User: The target is a Fido domain-containing protein from unclassified Elusimicrobiota.

Target sequence: MKYIYPKQIIYLHKRIIENTGGQEGLRDTRLLESAVYRPMATFGGQELYPDIFDKASALIHSLISNHPFFDGNKRTSYESMRIFLRINGYDIEAPDNQKYKFVMDIANHKLNLSDITNWIKHYSVKL

Starting nanobody, numbered sequentially like the target: QVQLVESGGGLVQPGRSLRLSCAASGYIFSSYATAWYRQAPGKQRELVASIFTKGSTIYADSVKGRFTISRDNGKNTVYLQMNSLKPEDTAVYYCNVARHDYWGQGTQVTVSS

Computed backbone of the complex, before any changes:
Amino acid sequence: MKYIYPKQIIYLHKRIIENTGGQEGLRDTRLLESAVYRPMATFGGQELYPDIFDKASALIHSLISNHPFFDGNKRTSYESMRIFLRINGYDIEAPDNQKYKFVMDIANHKLNLSDITNWIKHYSVKL
Amino acid sequence: QVQLVESGGGLVQPGRSLRLSCAASGYIFSSYATAWYRQAPGKQRELVASIFTKGSTIYADSVKGRFTISRDNGKNTVYLQMNSLKPEDTAVYYCNVARHDYWGQGTQVTVSS
Repeated sequence: MKYIYPKQIIYLHKRIIENTGGQEGLRDTRLLESAVYRPMATFGGQELYPDIFDKASALIHSLISNHPFFDGNKRTSYESMRIFLRINGYDIEAPDNQKYKFVMDIANHKLNLSDITNWIKHYSVKL
Repeated sequence: QVQLVESGGGLVQPGRSLRLSCAASGYIFSSYATAWYRQAPGKQRELVASIFTKGSTIYADSVKGRFTISRDNGKNTVYLQMNSLKPEDTAVYYCNVARHDYWGQGTQVTVSS
């Protein structure tokens, strides 16, 4: 299992803001770290998110919910999750309008964590 | 034991409508998303539509605007209303729940003039 870490997400955020506009920067480092390490969480010596798709879901959900950047949180959260899948041998092939709806549905609390995993699996492809 | 039973398939002319049903049992229906997939002969199974636990939906581009997924938690049933059917919609339609772990046996839809 290969993970994405806070420094890599901060770099990704900077690239996204440079390309799309908005206010660059981190609101709170602890909000970012909490979201980024959630996929590694354990209880009683067992992983709370054992498979790659559960981990991807925890990552995007936590990044969107914690809102660690001043701007671009939704875009940064989706791309962070996509990079996590890619370094573990998967990518997402979804239409742009479906990606947008997915991220908005997470932000608006229209998907529970199981739904997020199901969406990711629906559009995942093996590399 | 989880069971999914598809029904409502048949032979119809282009432009007509069908309504598919997926009756579910053996699990807490309202806690899981349900999807419709289809598979035409010699092709890979493809996502048609999904309805998530809180009612959000997704559709394949090829069916958007023509098909509507819905569910009735009181009947443990998911529906696929298929309007303006085309020959390209000909396939076996399957319902699926929870991470592709449980599948129905399928119902044949044939759209032919």

All structures and binding effects here are computed predictions, not experimental measurements.

What do F52->L and T57->L in the binder's CDR2 do?

Expert: They are predicted to impair binding severely. F52 lies against target L111, D115 and W119, and the T57 backbone hydrogen-bonds to target K101. The variant has no reliable placement, perhaps partly because leucine cannot cover the same surface as the ring.

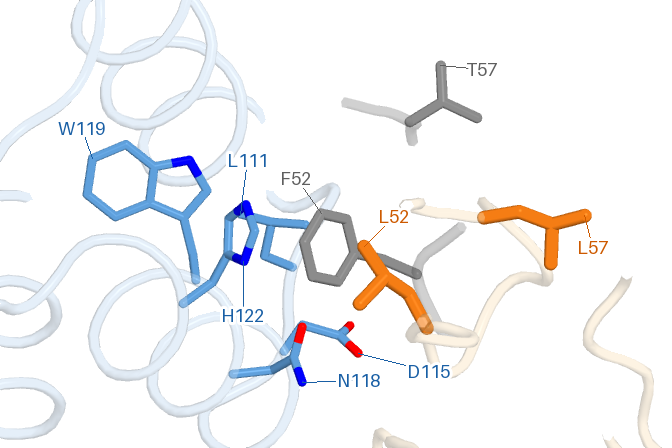
F52->L and T57->L near target L111, D115 and W119, with old side chains gray, new ones orange and target residues blue. In every panel, a dashed line is a polar contact in that particular model; some don't hold up in repeat predictions, and the text doesn't count them.

User: What about A33->D in CDR1, with S56->D and Y59->S in CDR2?

Expert: This variant comes out far behind in the prediction. S56 normally hydrogen-bonds to target K101 and D105, while A33 and Y59 only graze the target. The new arrangement is uncertain, but the added carboxylates may repel target D105 and D115.

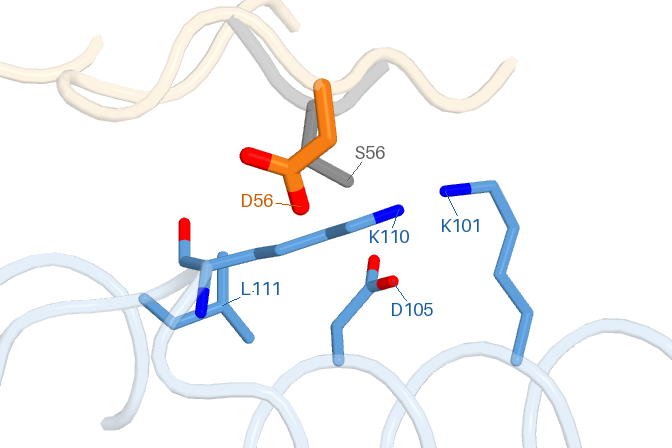
S56->D overlaid on the incumbent's pose, near target K101 and D105.

User: And Y32->F, T53->L and R99->T, one in each CDR?

Expert: Predicted affinity decreases sharply, and no clear binding mode emerges. T53 hydrogen-bonds to target N112 and D115, and R99 forms a salt bridge with target D54. The replacements lack the hydroxyl and the charge, so either loss could matter.

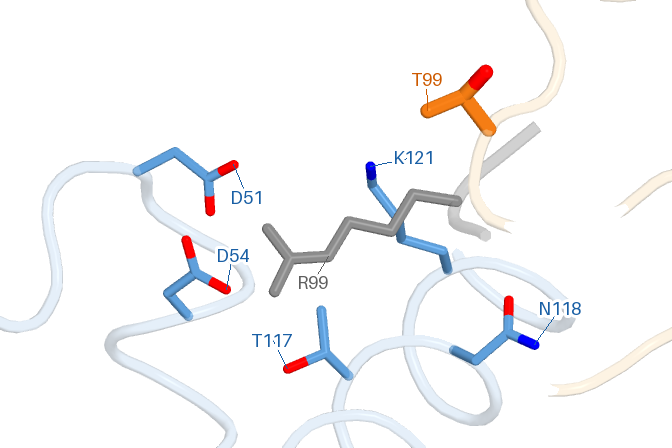
R99->T overlaid on the incumbent's pose, near target D54, T117 and K121.

User: How do S50->H, I58->L and Y59->K in CDR2 fare?

Expert: They underperform badly in silico. S50 hydrogen-bonds to target H122, and I58 rests against target Q98, W119 and Y123. Histidine may crowd the serine's site, though the variant's structure is too uncertain to tell.

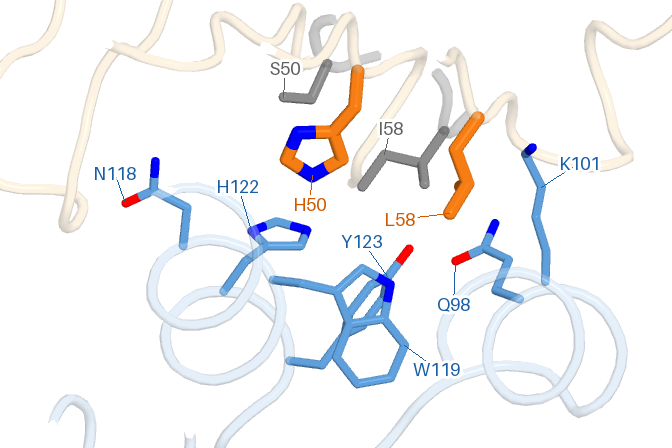
I58->L and S50->H near target W119, H122 and Y123.

User: What if S50->R is paired with S56->E?

Expert: The modelled interaction gets much weaker, with no dependable pose. Two small serines that bond to target H122, K101 and D105 become long, charged residues, which may not fit.

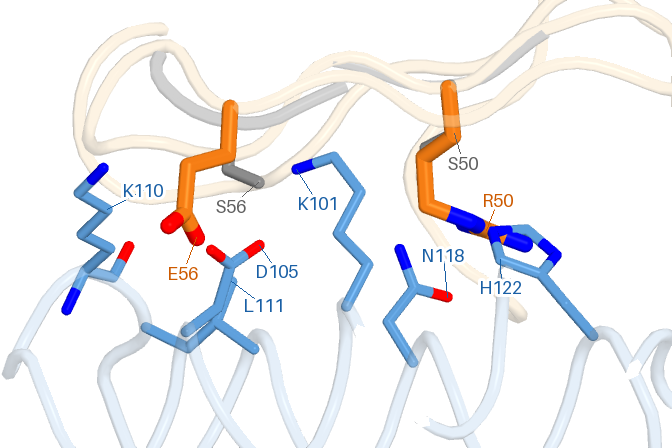
S56->E and S50->R overlaid on the incumbent's pose, near target K101, D105 and H122.

User: What happens with Y32->R, T53->R and R99->Y?

Expert: Predicted affinity falls steeply. The model cannot settle on a complex, plausibly because the variant again gives up the compact hydroxyl beside target N112 and D115 and the charge facing target D54.

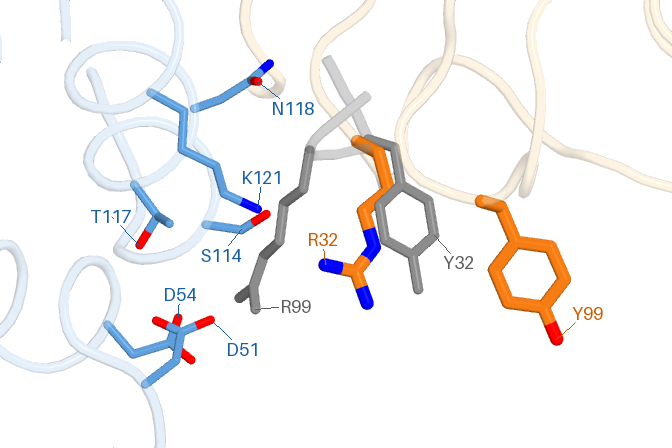
R99->Y and Y32->R overlaid on the incumbent's pose, near target D54, S114 and K121.

User: How about K54->Y and Y59->L in CDR2?

Expert: This pair outperforms the starting design in silico and becomes the incumbent. K54 contacts target K110 and hydrogen-bonds to the backbone of target H109, whereas Y54 spreads across target K110, L111 and N112. Position 59 still only brushes target Q98, and binder I58 loses its contact there. The ring's broader coverage of the loop is a likely explanation, although neither mutation is tested alone.

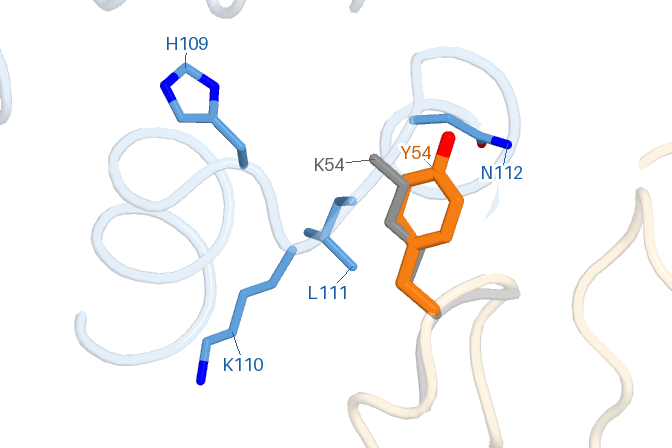
K54->Y beside target H109, K110, L111 and N112.

User: On that background, what do F52->Y and I58->D do, with H100->R in CDR3?

Expert: They are predicted to improve binding, and all three carry forward. Y52 keeps the contacts with target L111 and D115 but not W119. D58 trades packing against target W119 and Y123 for contact with Q98 and a salt bridge to K101, which may outweigh sitting near the target's acidic D105. Position 100 makes no lasting contact either way.

Elsewhere, binder A33 meets target N118, binder L47 reaches target Y123, and the L59 backbone bonds to target Q98. No single mutation can be given the credit.

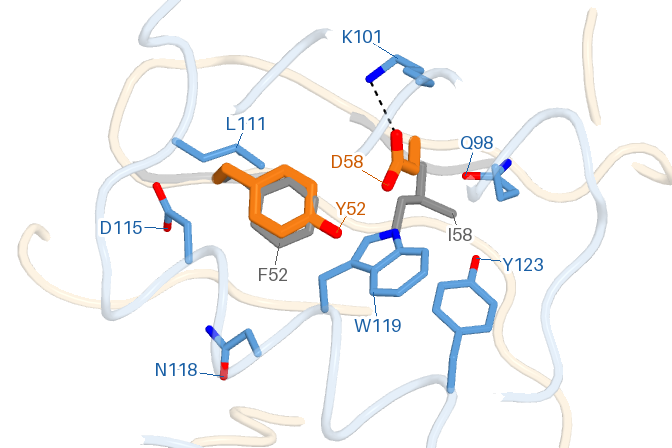
F52->Y and I58->D near target Q98, K101, L111 and D115.

User: What about A35->L in CDR1 with T57->W?

Expert: The variant lands far behind the incumbent in the prediction and cannot be placed reliably. A35 sits at the edge of target H122, and T57 engages target K101 through its backbone. Extra bulk at either site might disturb that fit.

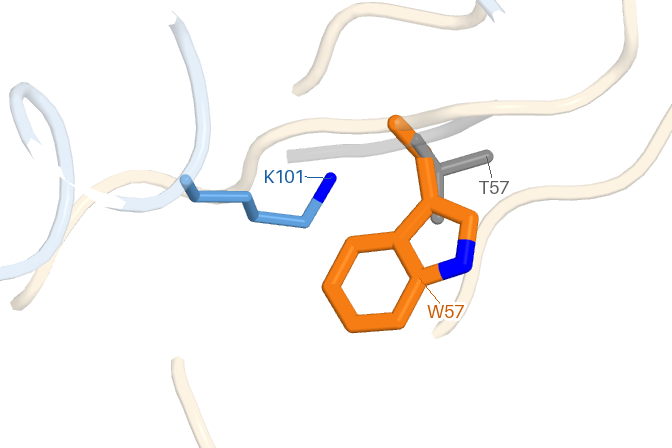
T57->W near target K101.

User: And Y52->D, D58->V and L59->Y?

Expert: The modelled interaction weakens greatly, leaving the pose unresolved. Likely costs are the ring against target L111 and the salt bridge to target K101, and D52 could also repel target D115.

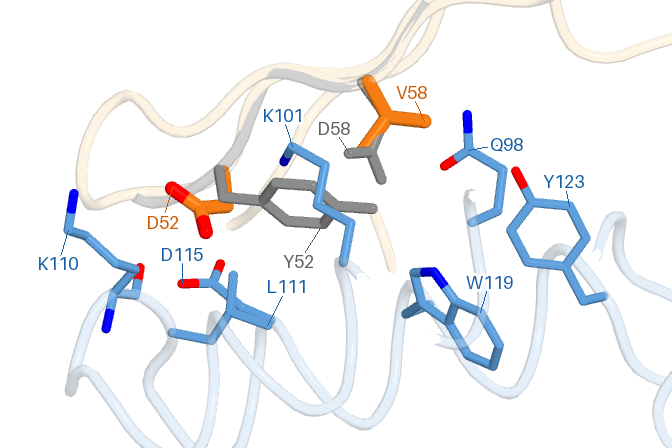
D58->V and Y52->D overlaid on the incumbent's pose, near target K101, L111 and D115.

User: What comes of D58->P with L59->A?

Expert: Predicted affinity decreases markedly. Neither new residue holds a contact, so the salt bridge to target K101 and the backbone bond to target Q98 vanish. Binder S56 and T57 also lose their bonds to target K101, and binder A98 its bond to target K121. Proline, which lacks a backbone NH, may distort this strand.

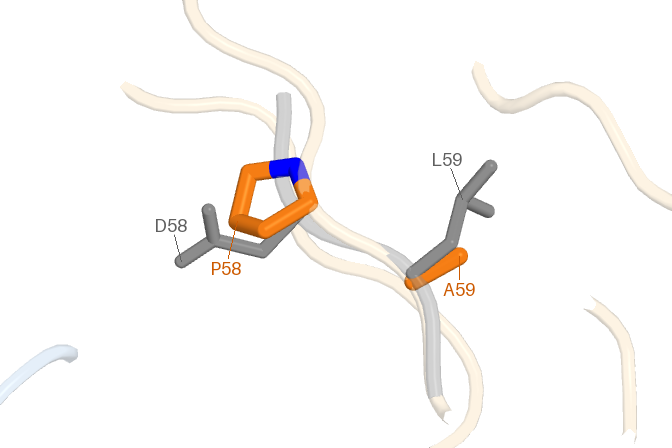
D58->P and L59->A, with the incumbent overlaid on the variant's pose.

User: What does Y32->S in CDR1 do alone?

Expert: It underperforms the incumbent in silico. Y32 only skims target S114, and serine skims S114 and D115. However, binder T53 loses its hydrogen bond to target N112 and its packing against D115, while binder A98 loses its packing against target N118. The tyrosine may therefore help position the neighbouring loops.

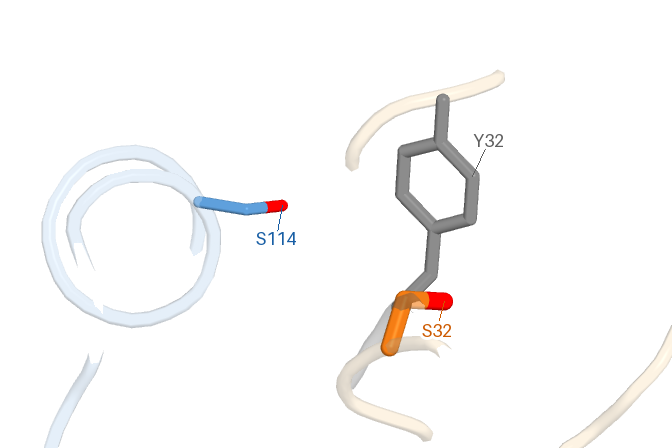
Y32->S near target S114.

User: And S56->T alone?

Expert: The modelled interaction gets stronger, making this the incumbent. The serine's hydrogen bonds to target K101 and D105 give way to threonine resting against target K110, and binder D58 stops touching target Q98. The added methyl group probably suits the hydrocarbon stretch of K110 well enough to offset those losses.

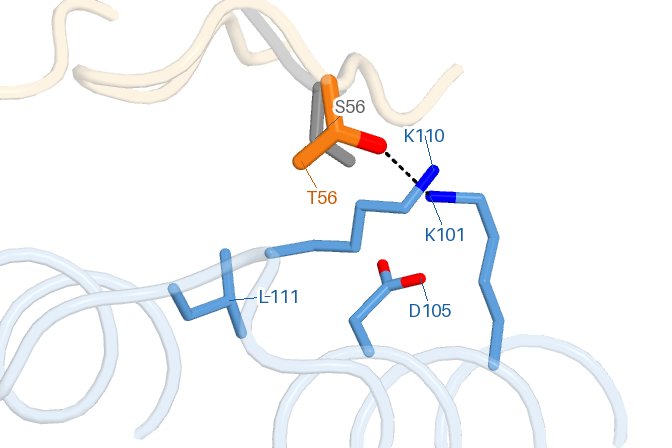
S56->T near target K101, D105 and K110.

User: How do T57->D and L59->G fare with A98->S in CDR3?

Expert: They are predicted to impair binding heavily, and no convincing complex forms. All three original residues make backbone hydrogen bonds: T57 to target K101, L59 to target Q98, and A98 to target N118 and K121. Glycine may loosen the strand, and serine may suit the alanine's spot against target N118 and H122 poorly.

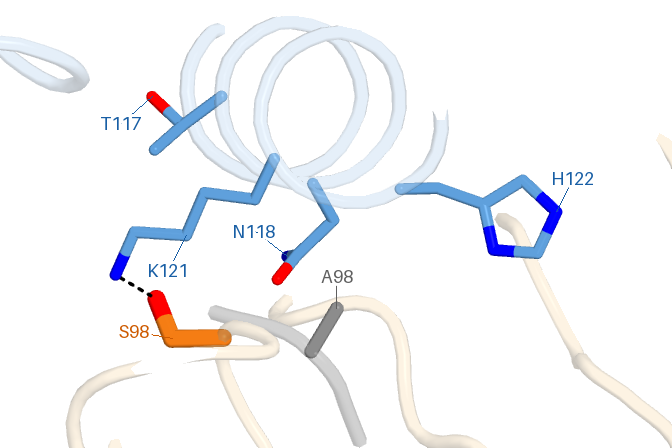
A98->S near target N118, K121 and H122.

User: What about T53->N and T56->Q, with N96->G in CDR3?

Expert: This variant trails far behind in the prediction. Amides replace the threonines that engage target N112, D115 and K110, while N96 has only a marginal contact with target H122. A poorer fit or a floppier CDR3 is possible, but the new geometry is uncertain.

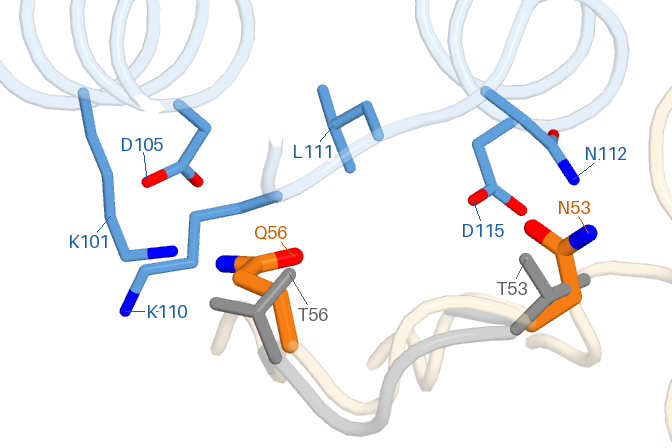
T56->Q and T53->N overlaid on the incumbent's pose, near target K110, N112 and D115.

User: And A33->S, Y52->M and D58->Q?

Expert: Predicted affinity drops substantially, with no trustworthy pose. The alanine against target N118 turns polar, the ring on target L111 becomes a flexible chain, and the charge paired with target K101 disappears. Any of these could contribute.

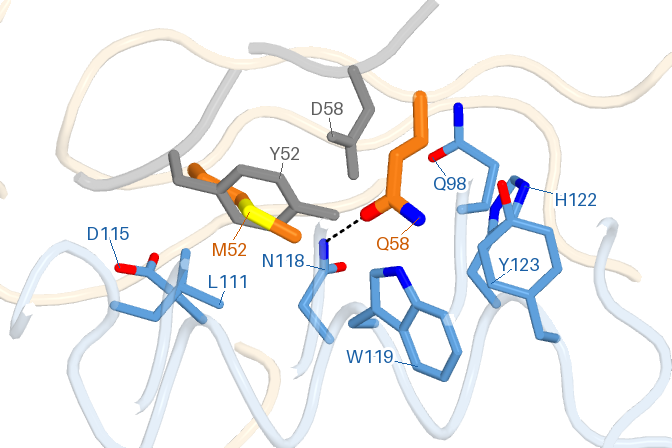
Y52->M and D58->Q near target Q98, L111 and D115.

User: What happens with T56->S and A98->G?

Expert: The pair greatly underperforms in silico. S56 swaps the contact with target K110 for its earlier bonds to K101 and D105. G98 hardly reaches target N118, losing the alanine's packing and backbone bonds. Binder L47 also leaves target H122, and binder R99 nears the like-charged target K121. Since serine at 56 serves in an earlier incumbent, glycine probably explains much of the drop.

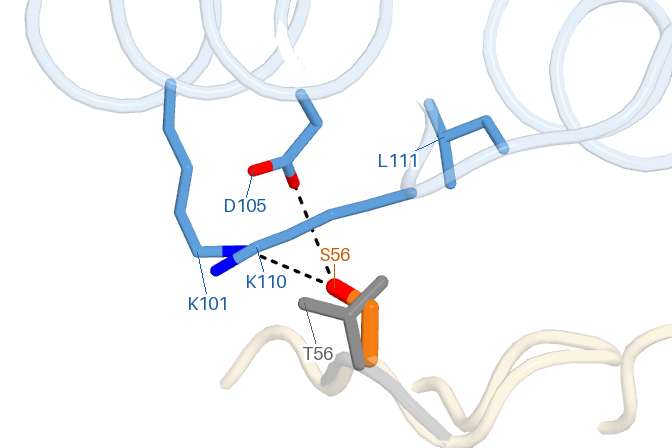
T56->S near target K101, D105 and K110.

User: How about S31->R in CDR1 with S50->K?

Expert: The modelled interaction becomes far weaker, and the binder finds no definite position. In the incumbent these serines only graze target S114 and H122, so lost contacts explain little. Crowding at 50 would fit the histidine and arginine variants too.

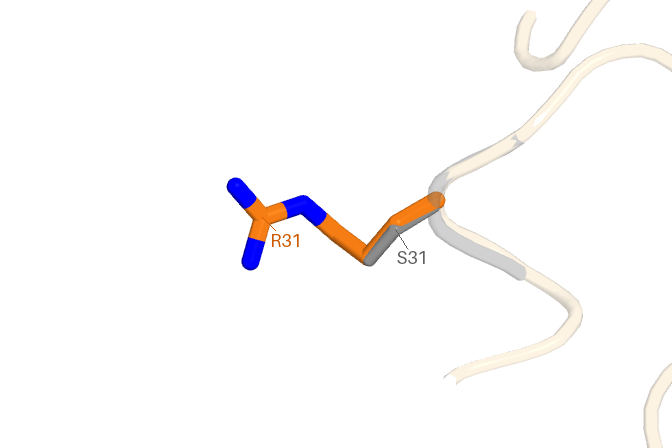
S31->R overlaid on the incumbent's pose.

User: And Y52->N with T53->R?

Expert: They are predicted to impair binding strongly. The ring against target L111 and the hydroxyl beside target N112 and D115 both go, and no credible pose remains. Arginine could in principle pair with D115, but may be too long here.

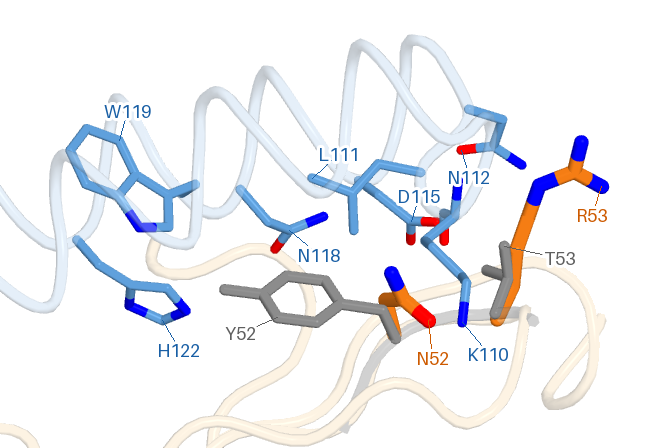
T53->R and Y52->N overlaid on the incumbent's pose, near target L111, N112 and D115.

User: Which design is best overall, and what does this target want from a binder?

Expert: The best carries F52->Y, K54->Y, S56->T, I58->D, Y59->L and H100->R, and comes out far ahead of the start in the prediction.

Its sequence: QVQLVESGGGLVQPGRSLRLSCAASGYIFSSYATAWYRQAPGKQRELVASIYTYGTTDLADSVKGRFTISRDNGKNTVYLQMNSLKPEDTAVYYCNVARRDYWGQGTQVTVSS

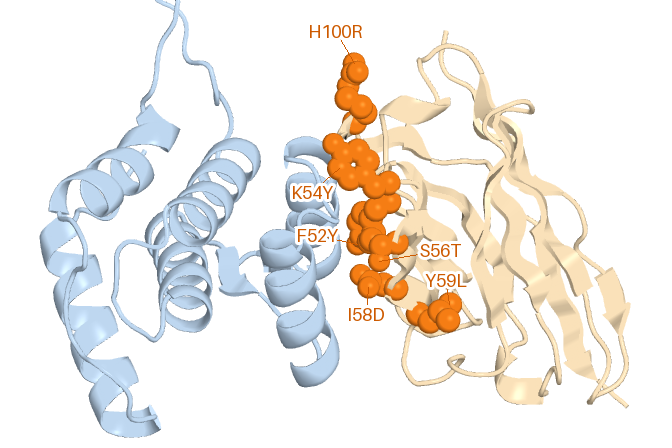
The whole final complex, with the target pale blue, the binder pale orange and side chains that differ from the start as orange spheres.

The predictions favor a CDR2 that covers the target's K110 to N112 loop and nearby helices. That means aromatic rings at binder 52 and 54, threonine at 53 bonding to target N112 and D115, threonine at 56 against target K110, and aspartate at 58 paired with target K101. Binder 57 and 59 contribute backbone bonds.

In CDR3, they favor alanine at 98 against target N118 and H122, and arginine at 99 facing target D54. The binder's framework also takes part, with Y37 and L47 against target H122 and D61 bonding to target N97, while Y32 seems to give indirect support.

The predictions argue against long side chains at binder 50 and 53, loss of the ring at 32 or 52, acidic residues at 56, proline at 58 and glycine at 98. Most of these preferences are inferred from combined mutations, so the clearest are tyrosine over serine at 32 and threonine over serine at 56.